The target is a bacterial DUF86 domain-containing protein.

Target sequence: MSETHNEARYCRRHIQDMIDYCQKVLSNTEGLDHEAFSTDTLVYDATLRNLELIGEAAIHIPGDLRDAHPEIYWRRFIATRNRLVHGYWGIDDDVIWDVIRTDVPRLLPELRNLLNEVNKESG

Starting nanobody, numbered sequentially along the chain: QVQLQESGGGLVQPGGSLRLSCAASGFPLSFLTLRWYRQAPGEEREFVAFISSSRGRTNYADSVKGRFTISRDNGKNTLYLQMNSLKPEDTAVYFCVAFRFGRAFSWGQGTQVTVSS

A model of the two together, with the target as the first chain:
């Protein structure tokens, strides 16, 4: 009983964290083209950190829940985090830009739908 | 260490063309985002052209758009700037620059382009 309650609360926290980090990526890169992004050290560093945190939070969501929601590209964001954790030399600037422009905007509404579903189930 | 060396500058008449080269040693250019900058005497350095790392996306300053073309030959580890329809206002020292992770990684020494009749 209390363990199941704690698991649901833990899961909602990580989904909300992913939402929050997605919002930071989008707000920090708003209005930038690729050229401007590639030369802005502060925005670049903040973006890499937030992308790492998105993937880290995704790892902590239970595997059964991730498997039940294949519309969310869990593996793509976990793979991005793994590249970032293993060092700068494995990071391709074009890949990071594509994650910002395509993958994060797609992920955000899907996470909001998932959080809503988890909240209804709990209560 | 990555070294960048520009060449191909010179004196050219208005309407003429030049091709600048930027040869790299010590690191593959294919992993870097690359830019050309230029600086006229007494002026601030200005952006000219950009090419991205793996996908080769390009961008240009408005003042050169349609006249200049940035390109890269990974086999020769060399960046190029084809400059057509040159104008006196294109007179400057041209620099190639490699960027990674939002930071300038290496600068070339520069090559002089002079456009005058």
């Amino acid at each position: 009983m209390s363990e199941t309650h704690n698991e649901a609360r833990y899961c909602r926290r990580h989904i909300q964290d992913m939402i929050d980090y997605c919002q930071k990526v989008l707000s920090n890169t708003e209005g930038l083209d690729h050229e401007a992004f590639s030369t802005d050290t502060l925005v670049y560093d903040a973006t890499l950190r937030n992308l790492e945190l998105i993937g880290e939070a995704a790892i902590h969501i239970p595997g059964d829940l991730r498997d039940a929601h294949p519309e969310i590209y869990w593996r793509r964001f976990i793979a991005t985090r793994n590249r970032l954790v293993h060092g700068y030399w494995g990071i391709d600037d074009d890949v990071i830009w594509d994650v910002i422009r395509t993958d994060v905007p797609r992920l955000l509404p899907e996470l909001r739908n998932l959080l809503n579903e988890v909240n209804k189930e709990s209560g | 260490q990555v070294q960048l060396q520009e060449s191909g500058g010179g004196l050219v008449q208005p309407g003429g063309s030049l091709r600048l080269s930027c040869a790299a040693s010590g690191f593959p250019l294919s992993f870097l985002t690359l830019r050309w900058y230029r600086q006229a005497p007494g002026e601030e350095r200005e952006f000219v052209a950009f090419i991205s790392s793996s996908r080769g996306r390009t961008n240009y300053a408005d003042s050169v758009k349609g006249r200049f073309t940035i390109s890269r030959d990974n086999g020769k580890n060399t960046l190029y700037l084809q400059m057509n329809s040159l104008k006196p206002e294109d007179t400057a020292v041209y620099f190639c620059v490699a960027f990674r992770f939002g930071r300038a990684f290496s600068w070339g020494q520069g090559t002089q382009v002079t456009v005058s009749s």

Nothing here is measured in a lab; all structures and effects on binding are model predictions.

## Variant 1: F101G/F105L

Both changes fall in the nanobody's third binding loop, CDR3. Phe101 rests against the target's Tyr44, Tyr88 and Ile91, while Phe105 only grazes its Trp89.

The variant scores above the starting design and becomes the parent sequence. Gly101 just brushes target Tyr44 and Asp45, and Leu105 has no lasting contact. Lost packing doesn't explain a gain, though glycine may let the loop settle more comfortably.

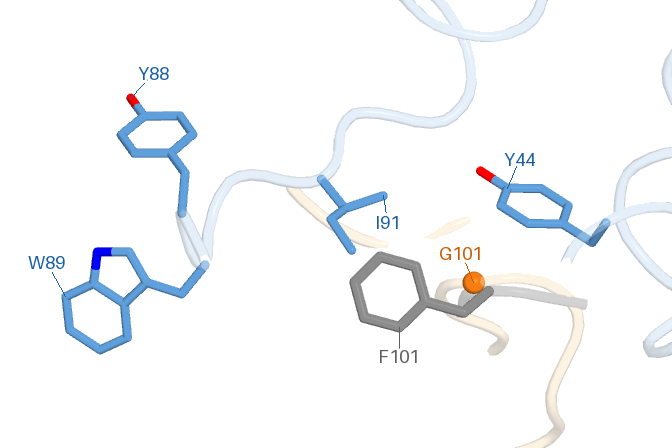
F101G near target Tyr44, Tyr88 and Ile91, with the old side chain gray, the new residue orange and the target's residues blue. Here and below, any dashes link polar atoms that lie close in one sampled model; a bond that most other predictions lack is treated as absent in the text.

## Variant 2: R57Y

In CDR2, tyrosine replaces Arg57, which forms salt bridges with the target's Asp94 and Asp98.

Predicted binding is about the same, so the parent sequence stays. Tyr57 lightly touches target His34, and CDR3 gains backbone hydrogen bonds to target Asp93 and Thr41, possibly offsetting the lost salt bridges.

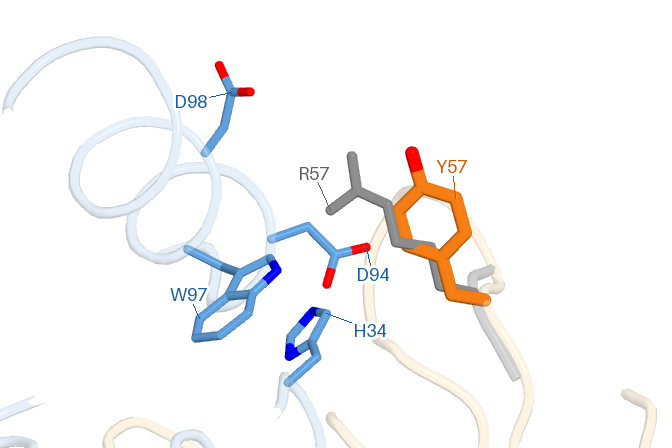
R57Y beside target His34, Asp94, Trp97 and Asp98.

## Variant 3: G56S/G102T

Two glycines acquire side chains. Gly56 in CDR2 skims the target's Asp94, and Gly102 in CDR3 hydrogen-bonds through its backbone to target Thr41.

The pair scores far below the parent sequence and is dropped. The model cannot place the nanobody reliably, leaving no contacts to interpret. Either loop may depend on glycine's small size or flexibility.

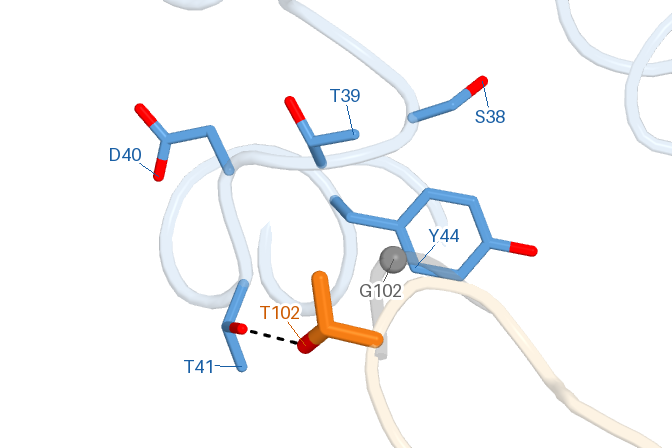
G102T with target Ser38, Thr39, Asp40, Thr41 and Tyr44.

## Variant 4: F50N/S54Y

Within CDR2, Phe50 lies against the target's His34 and Glu35. Ser54 hydrogen-bonds to target Asp92 and, through its backbone, to Asp94.

Together the changes are predicted to weaken binding greatly, and neither is kept. No dependable binding arrangement emerges. Removing an aromatic surface could be responsible, as could forcing a bulky ring into a small polar site.

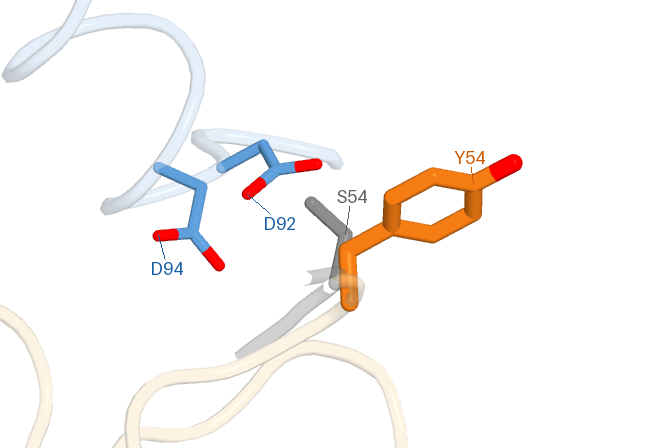
S54Y laid onto the earlier design's pose, near target Asp92 and Asp94.

## Variant 5: S52N/G102S

This variant alters two hydrogen-bonding residues: Ser52 in CDR2, which pairs with the target's Asp94, and Gly102, whose backbone meets target Thr41.

The modelled interaction gets much weaker, and the parent sequence stands. The nanobody's position becomes uncertain. Both replacements can form hydrogen bonds, so the trouble may be geometric: asparagine reaches farther than serine, and serine needs more room than glycine.

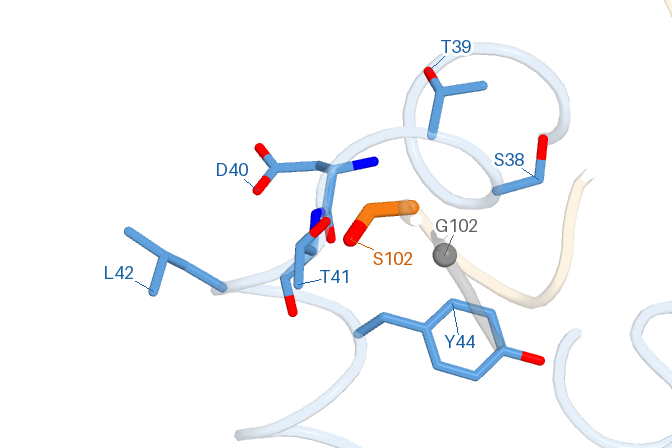
G102S overlaid on the earlier pose, with target residues including Thr39, Thr41 and Tyr44.

## Variant 6: S53L/G101S

Ser53 in CDR2 hydrogen-bonds to the target's Asp92 and Asp94, engaging the latter through both side chain and backbone. Gly101 has only glancing contact with target Tyr44 and Asp45.

This variant scores far below the parent sequence and is set aside. It yields no trustworthy complex. Leucine lacks the hydroxyl that suits those aspartates, making it a plausible cause, although G101S may contribute.

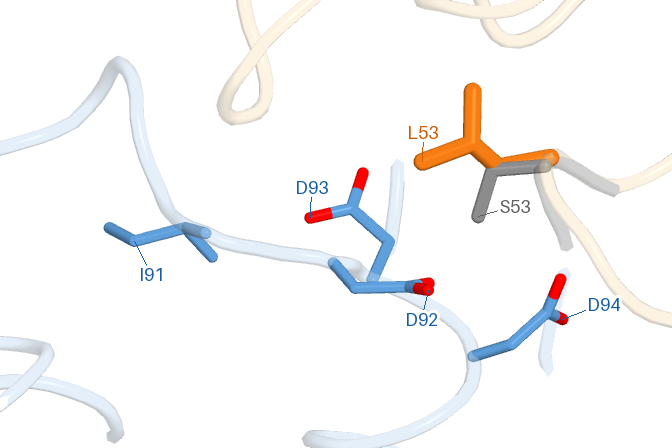
S53L next to target Ile91, Asp92, Asp93 and Asp94.

## Variant 7: F99L

Leucine takes the place of Phe99, a CDR3 residue whose ring sits against the target's Thr39.

This single change is predicted to weaken binding sharply and is discarded. The model no longer finds a convincing way to seat the nanobody. Leucine is also hydrophobic, which suggests that the reach or flat face of the ring matters here.

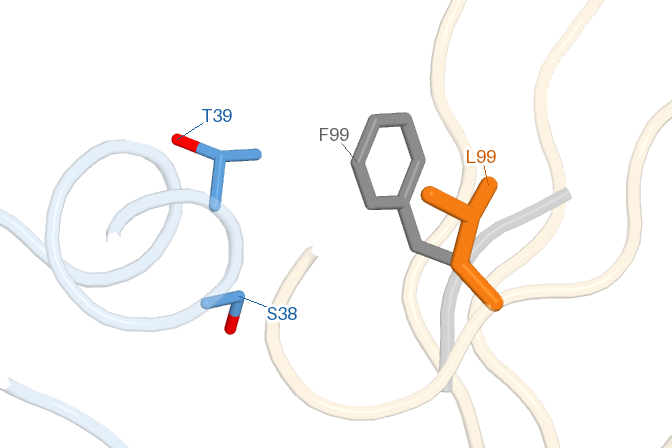
F99L beside target Ser38 and Thr39.

## Variant 8: R35L/G102I

Arg35 in CDR1 lies along the target's Glu35 and Thr39, forming a salt bridge with the first and a hydrogen bond with the second. Gly102 supplies its backbone bond to target Thr41.

The modelled interaction gets far weaker, so neither change carries forward. The binding orientation is unresolved. Leucine may leave the glutamate without a polar partner, and branched isoleucine may crowd CDR3, but the effects cannot be separated.

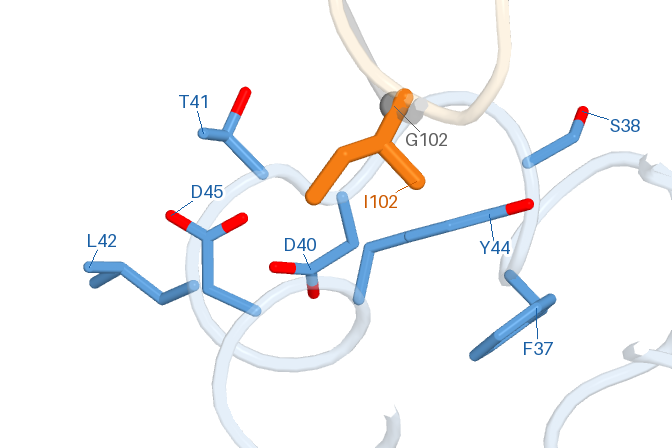
G102I placed on the earlier pose, near target Ser38, Asp40, Thr41 and Tyr44.

## Variant 9: F31S/R57Y

Phe31 in CDR1, which hardly reaches the target's Ile91, becomes serine. Alongside it, tyrosine again replaces Arg57, the salt-bridge partner of target Asp94 and Asp98.

The combination scores above the parent sequence and replaces it. Ser31 grazes target Asp92, Tyr57 settles against target His34, and the nanobody's Arg103 now leans on target Tyr88. The CDR3 backbone bonds seen in variant 2 also return. Since R57Y alone is neutral, the gain probably comes from F31S or the pairing, perhaps by shedding a large ring with little to do.

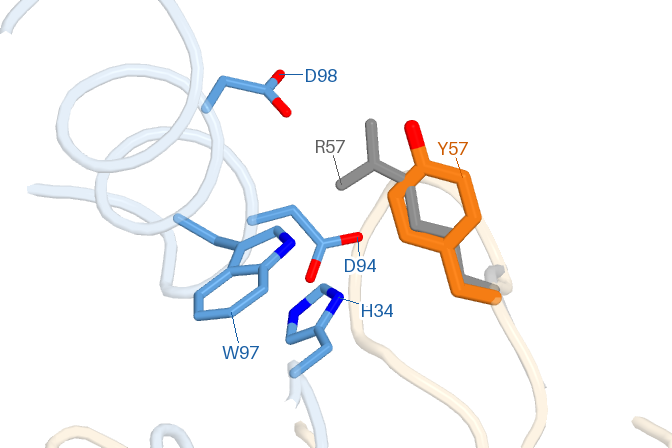
R57Y among target His34, Asp94, Trp97 and Asp98.

## Variant 10: T33D

Thr33 in CDR1 hydrogen-bonds to the target's Asp93. Here it becomes aspartate.

The change is predicted to weaken binding severely and is not kept. Without a reliable placement there are no new contacts to read, but charge repulsion is a likely cause: a carboxylate replaces a hydrogen-bond donor right beside an acidic residue.

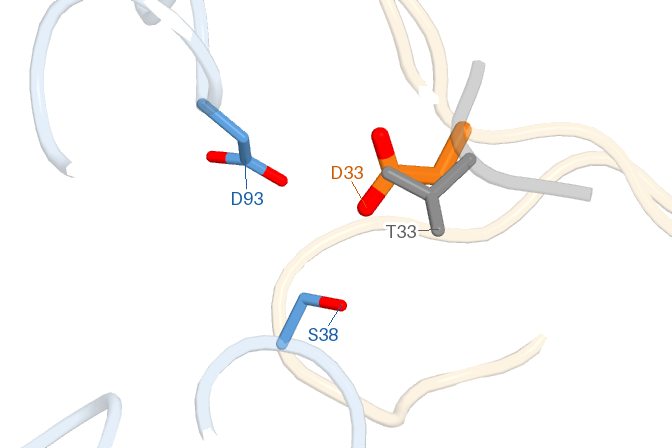
T33D with target Ser38 and Asp93.

## Variant 11: S53P

Proline replaces Ser53, the center of CDR2's hydrogen bonding to the target's Asp92 and Asp94.

The variant scores far below the parent sequence, which is retained. Pro53 presses against target Asp93 and Asp94 without hydrogen-bonding, and CDR3 loses its bond to Asp93 and its packing against target Tyr88. Proline has neither a hydroxyl nor a backbone NH, so it probably removes the donors this acidic loop favors. A missing hydroxyl would also fit variant 6.

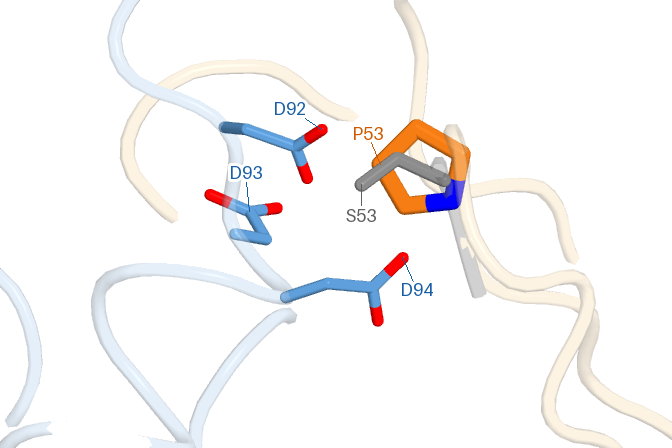
S53P against target Asp92, Asp93 and Asp94.

## Variant 12: G101F

This change restores the original phenylalanine at position 101, where glycine now makes a backbone hydrogen bond to the target's Asp93.

The modelled interaction gets weaker, and glycine stays. Phe101 keeps that bond and nestles among target Tyr44, Tyr88, Ile91 and Asp92. However, the nanobody's Ser53 loses its hydrogen bond to Asp92, and its Arg100 loses contact with Tyr88. The ring seems to cost more elsewhere than it earns locally, which supports a role for F101G in variant 1.

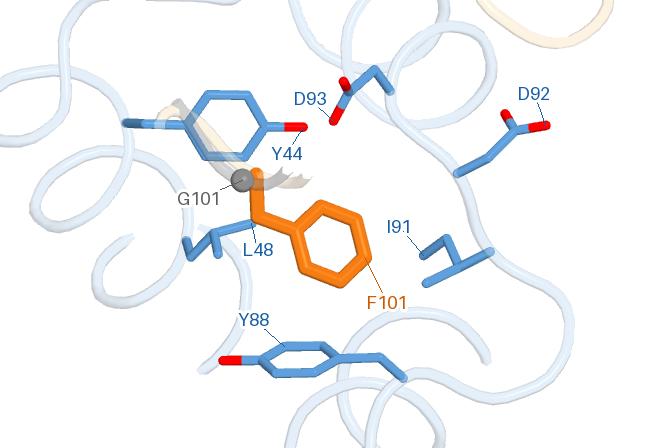
G101F surrounded by target residues including Tyr44, Tyr88, Ile91 and Asp93.

## Variant 13: R35N

The nanobody's Arg35, salt-bridged to the target's Glu35 and hydrogen-bonded to its Thr39, becomes a shorter, neutral asparagine.

This is predicted to strengthen binding, and the change joins the parent sequence. Asn35 hydrogen-bonds to target Glu35, while nearby Thr33 gains packing against target Ser38. A compact polar side chain may let the surfaces fit more closely while still satisfying the glutamate, something the leucine of variant 8 cannot do.

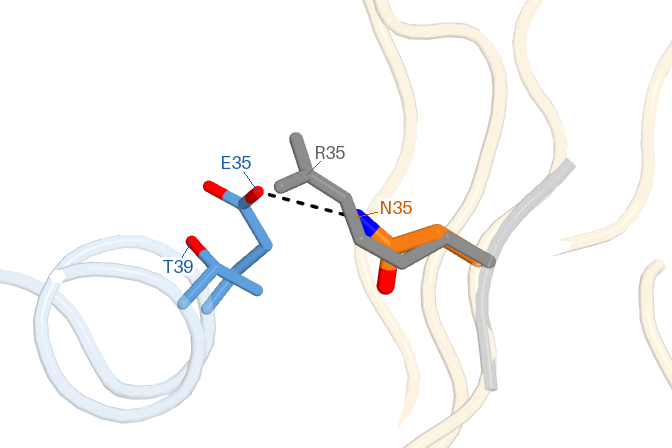
R35N beside target Glu35 and Thr39.

## Variant 14: G102L

Leucine replaces Gly102, whose hydrogen bonding to the target's Thr41 now includes a direct link between the two backbones.

The variant scores far below the parent sequence and is dropped. The model settles on no clear complex. Because this change comes alone, it implicates position 102 directly. Such a close backbone approach probably leaves little space for a side chain, consistent with the paired variants carrying threonine, serine or isoleucine here.

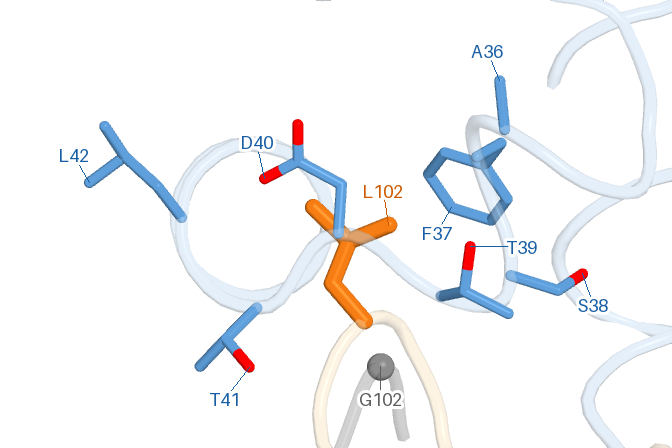
G102L superimposed on the earlier pose, along target Ala36 through Leu42.

## Variant 15: F50I/G56D

Both positions belong to CDR2. Phe50 covers the target's His34 and Glu35, and Gly56 sits at the fringe of its Asp94.

Predicted binding weakens greatly, leaving the parent sequence in place. The nanobody has no well-defined position. As in variant 4, losing the Phe50 ring may matter, but the new aspartate could also be repelled by target Asp94.

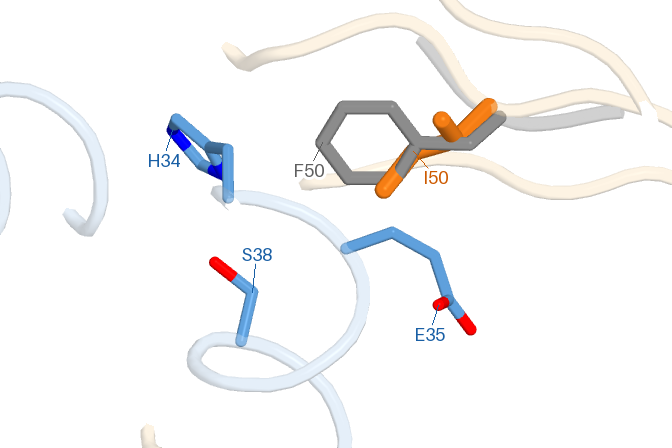
F50I near target His34, Glu35 and Ser38.

## Variant 16: S54A/R100L

Ser54 in CDR2 hydrogen-bonds to the target's Asp92 and Asp94. Arg100 in CDR3 rests on target Trp89 and hydrogen-bonds to the backbone of Trp89 and Ile91.

The modelled interaction gets much weaker, and both changes are discarded. Leu100 still touches Trp89 but makes no hydrogen bonds, and Ala54 only skims the aspartates. The nanobody's Ser53 and Gly101 also lose their bonds to target Asp94 and Asp93, respectively. Removing donors appears to loosen the wider network, though either change could dominate.

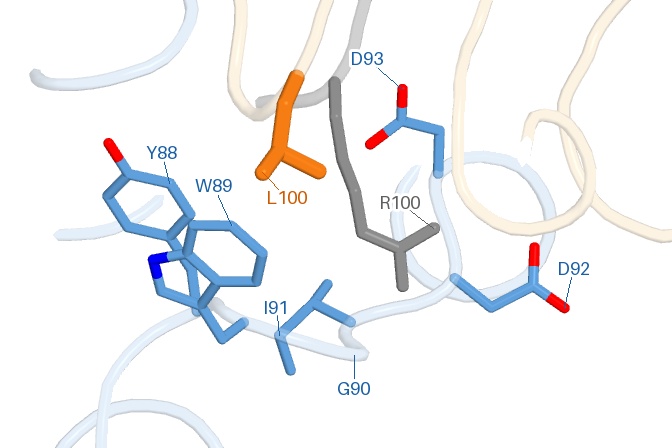
R100L alongside target Tyr88 through Asp93, including Trp89 and Ile91.

## What the predictions favor

The best design is variant 13, which carries F31S/R35N/R57Y/F101G/F105L and scores far above the start, with a confidently modelled interface.

Final sequence: QVQLQESGGGLVQPGGSLRLSCAASGFPLSSLTLNWYRQAPGEEREFVAFISSSRGYTNYADSVKGRFTISRDNGKNTLYLQMNSLKPEDTAVYFCVAFRGGRALSWGQGTQVTVSS

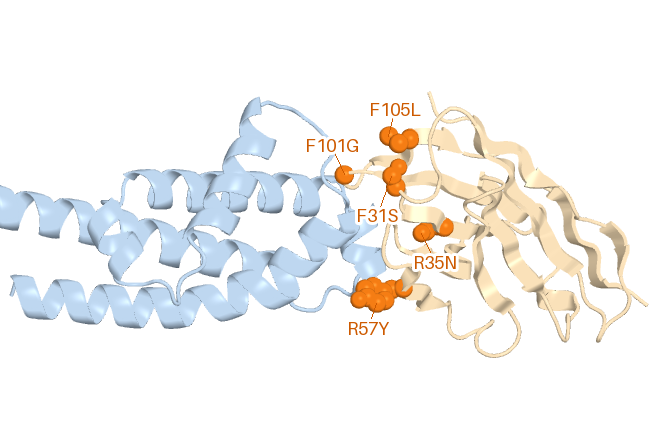
The final complex, with the target pale blue, the nanobody pale orange and side chains that differ from the start as orange spheres.

Against this acidic surface, the predictions favor well-placed hydrogen-bond donors. The nanobody's Ser52, Ser53 and Ser54 engage target Asp92 and Asp94, Thr33 meets Asp93, Asn59 meets Asp33, and Arg100 reaches the target backbone at Trp89 and Ile91. The binder's Arg55 and Arg103 form salt bridges with target Asp98 and Asp45, though neither is varied here. Positive charge is not needed everywhere: asparagine is preferred to arginine at position 35, and tyrosine is tolerated at 57.

Size preferences are just as local. The model favors an aromatic ring at binder position 99, against target Thr39, and possibly at 50, against His34 and Glu35. The unchanged Phe27 and Phe47 add packing against target Trp89 and Glu35. At binder positions 101 and 102, where the backbone makes the bonds, glycine does best.

The predictions argue against an acidic residue at 33, proline at 53, added bulk at 101 or 102, and hydrophobic replacements that strip donors from the target's acidic loop.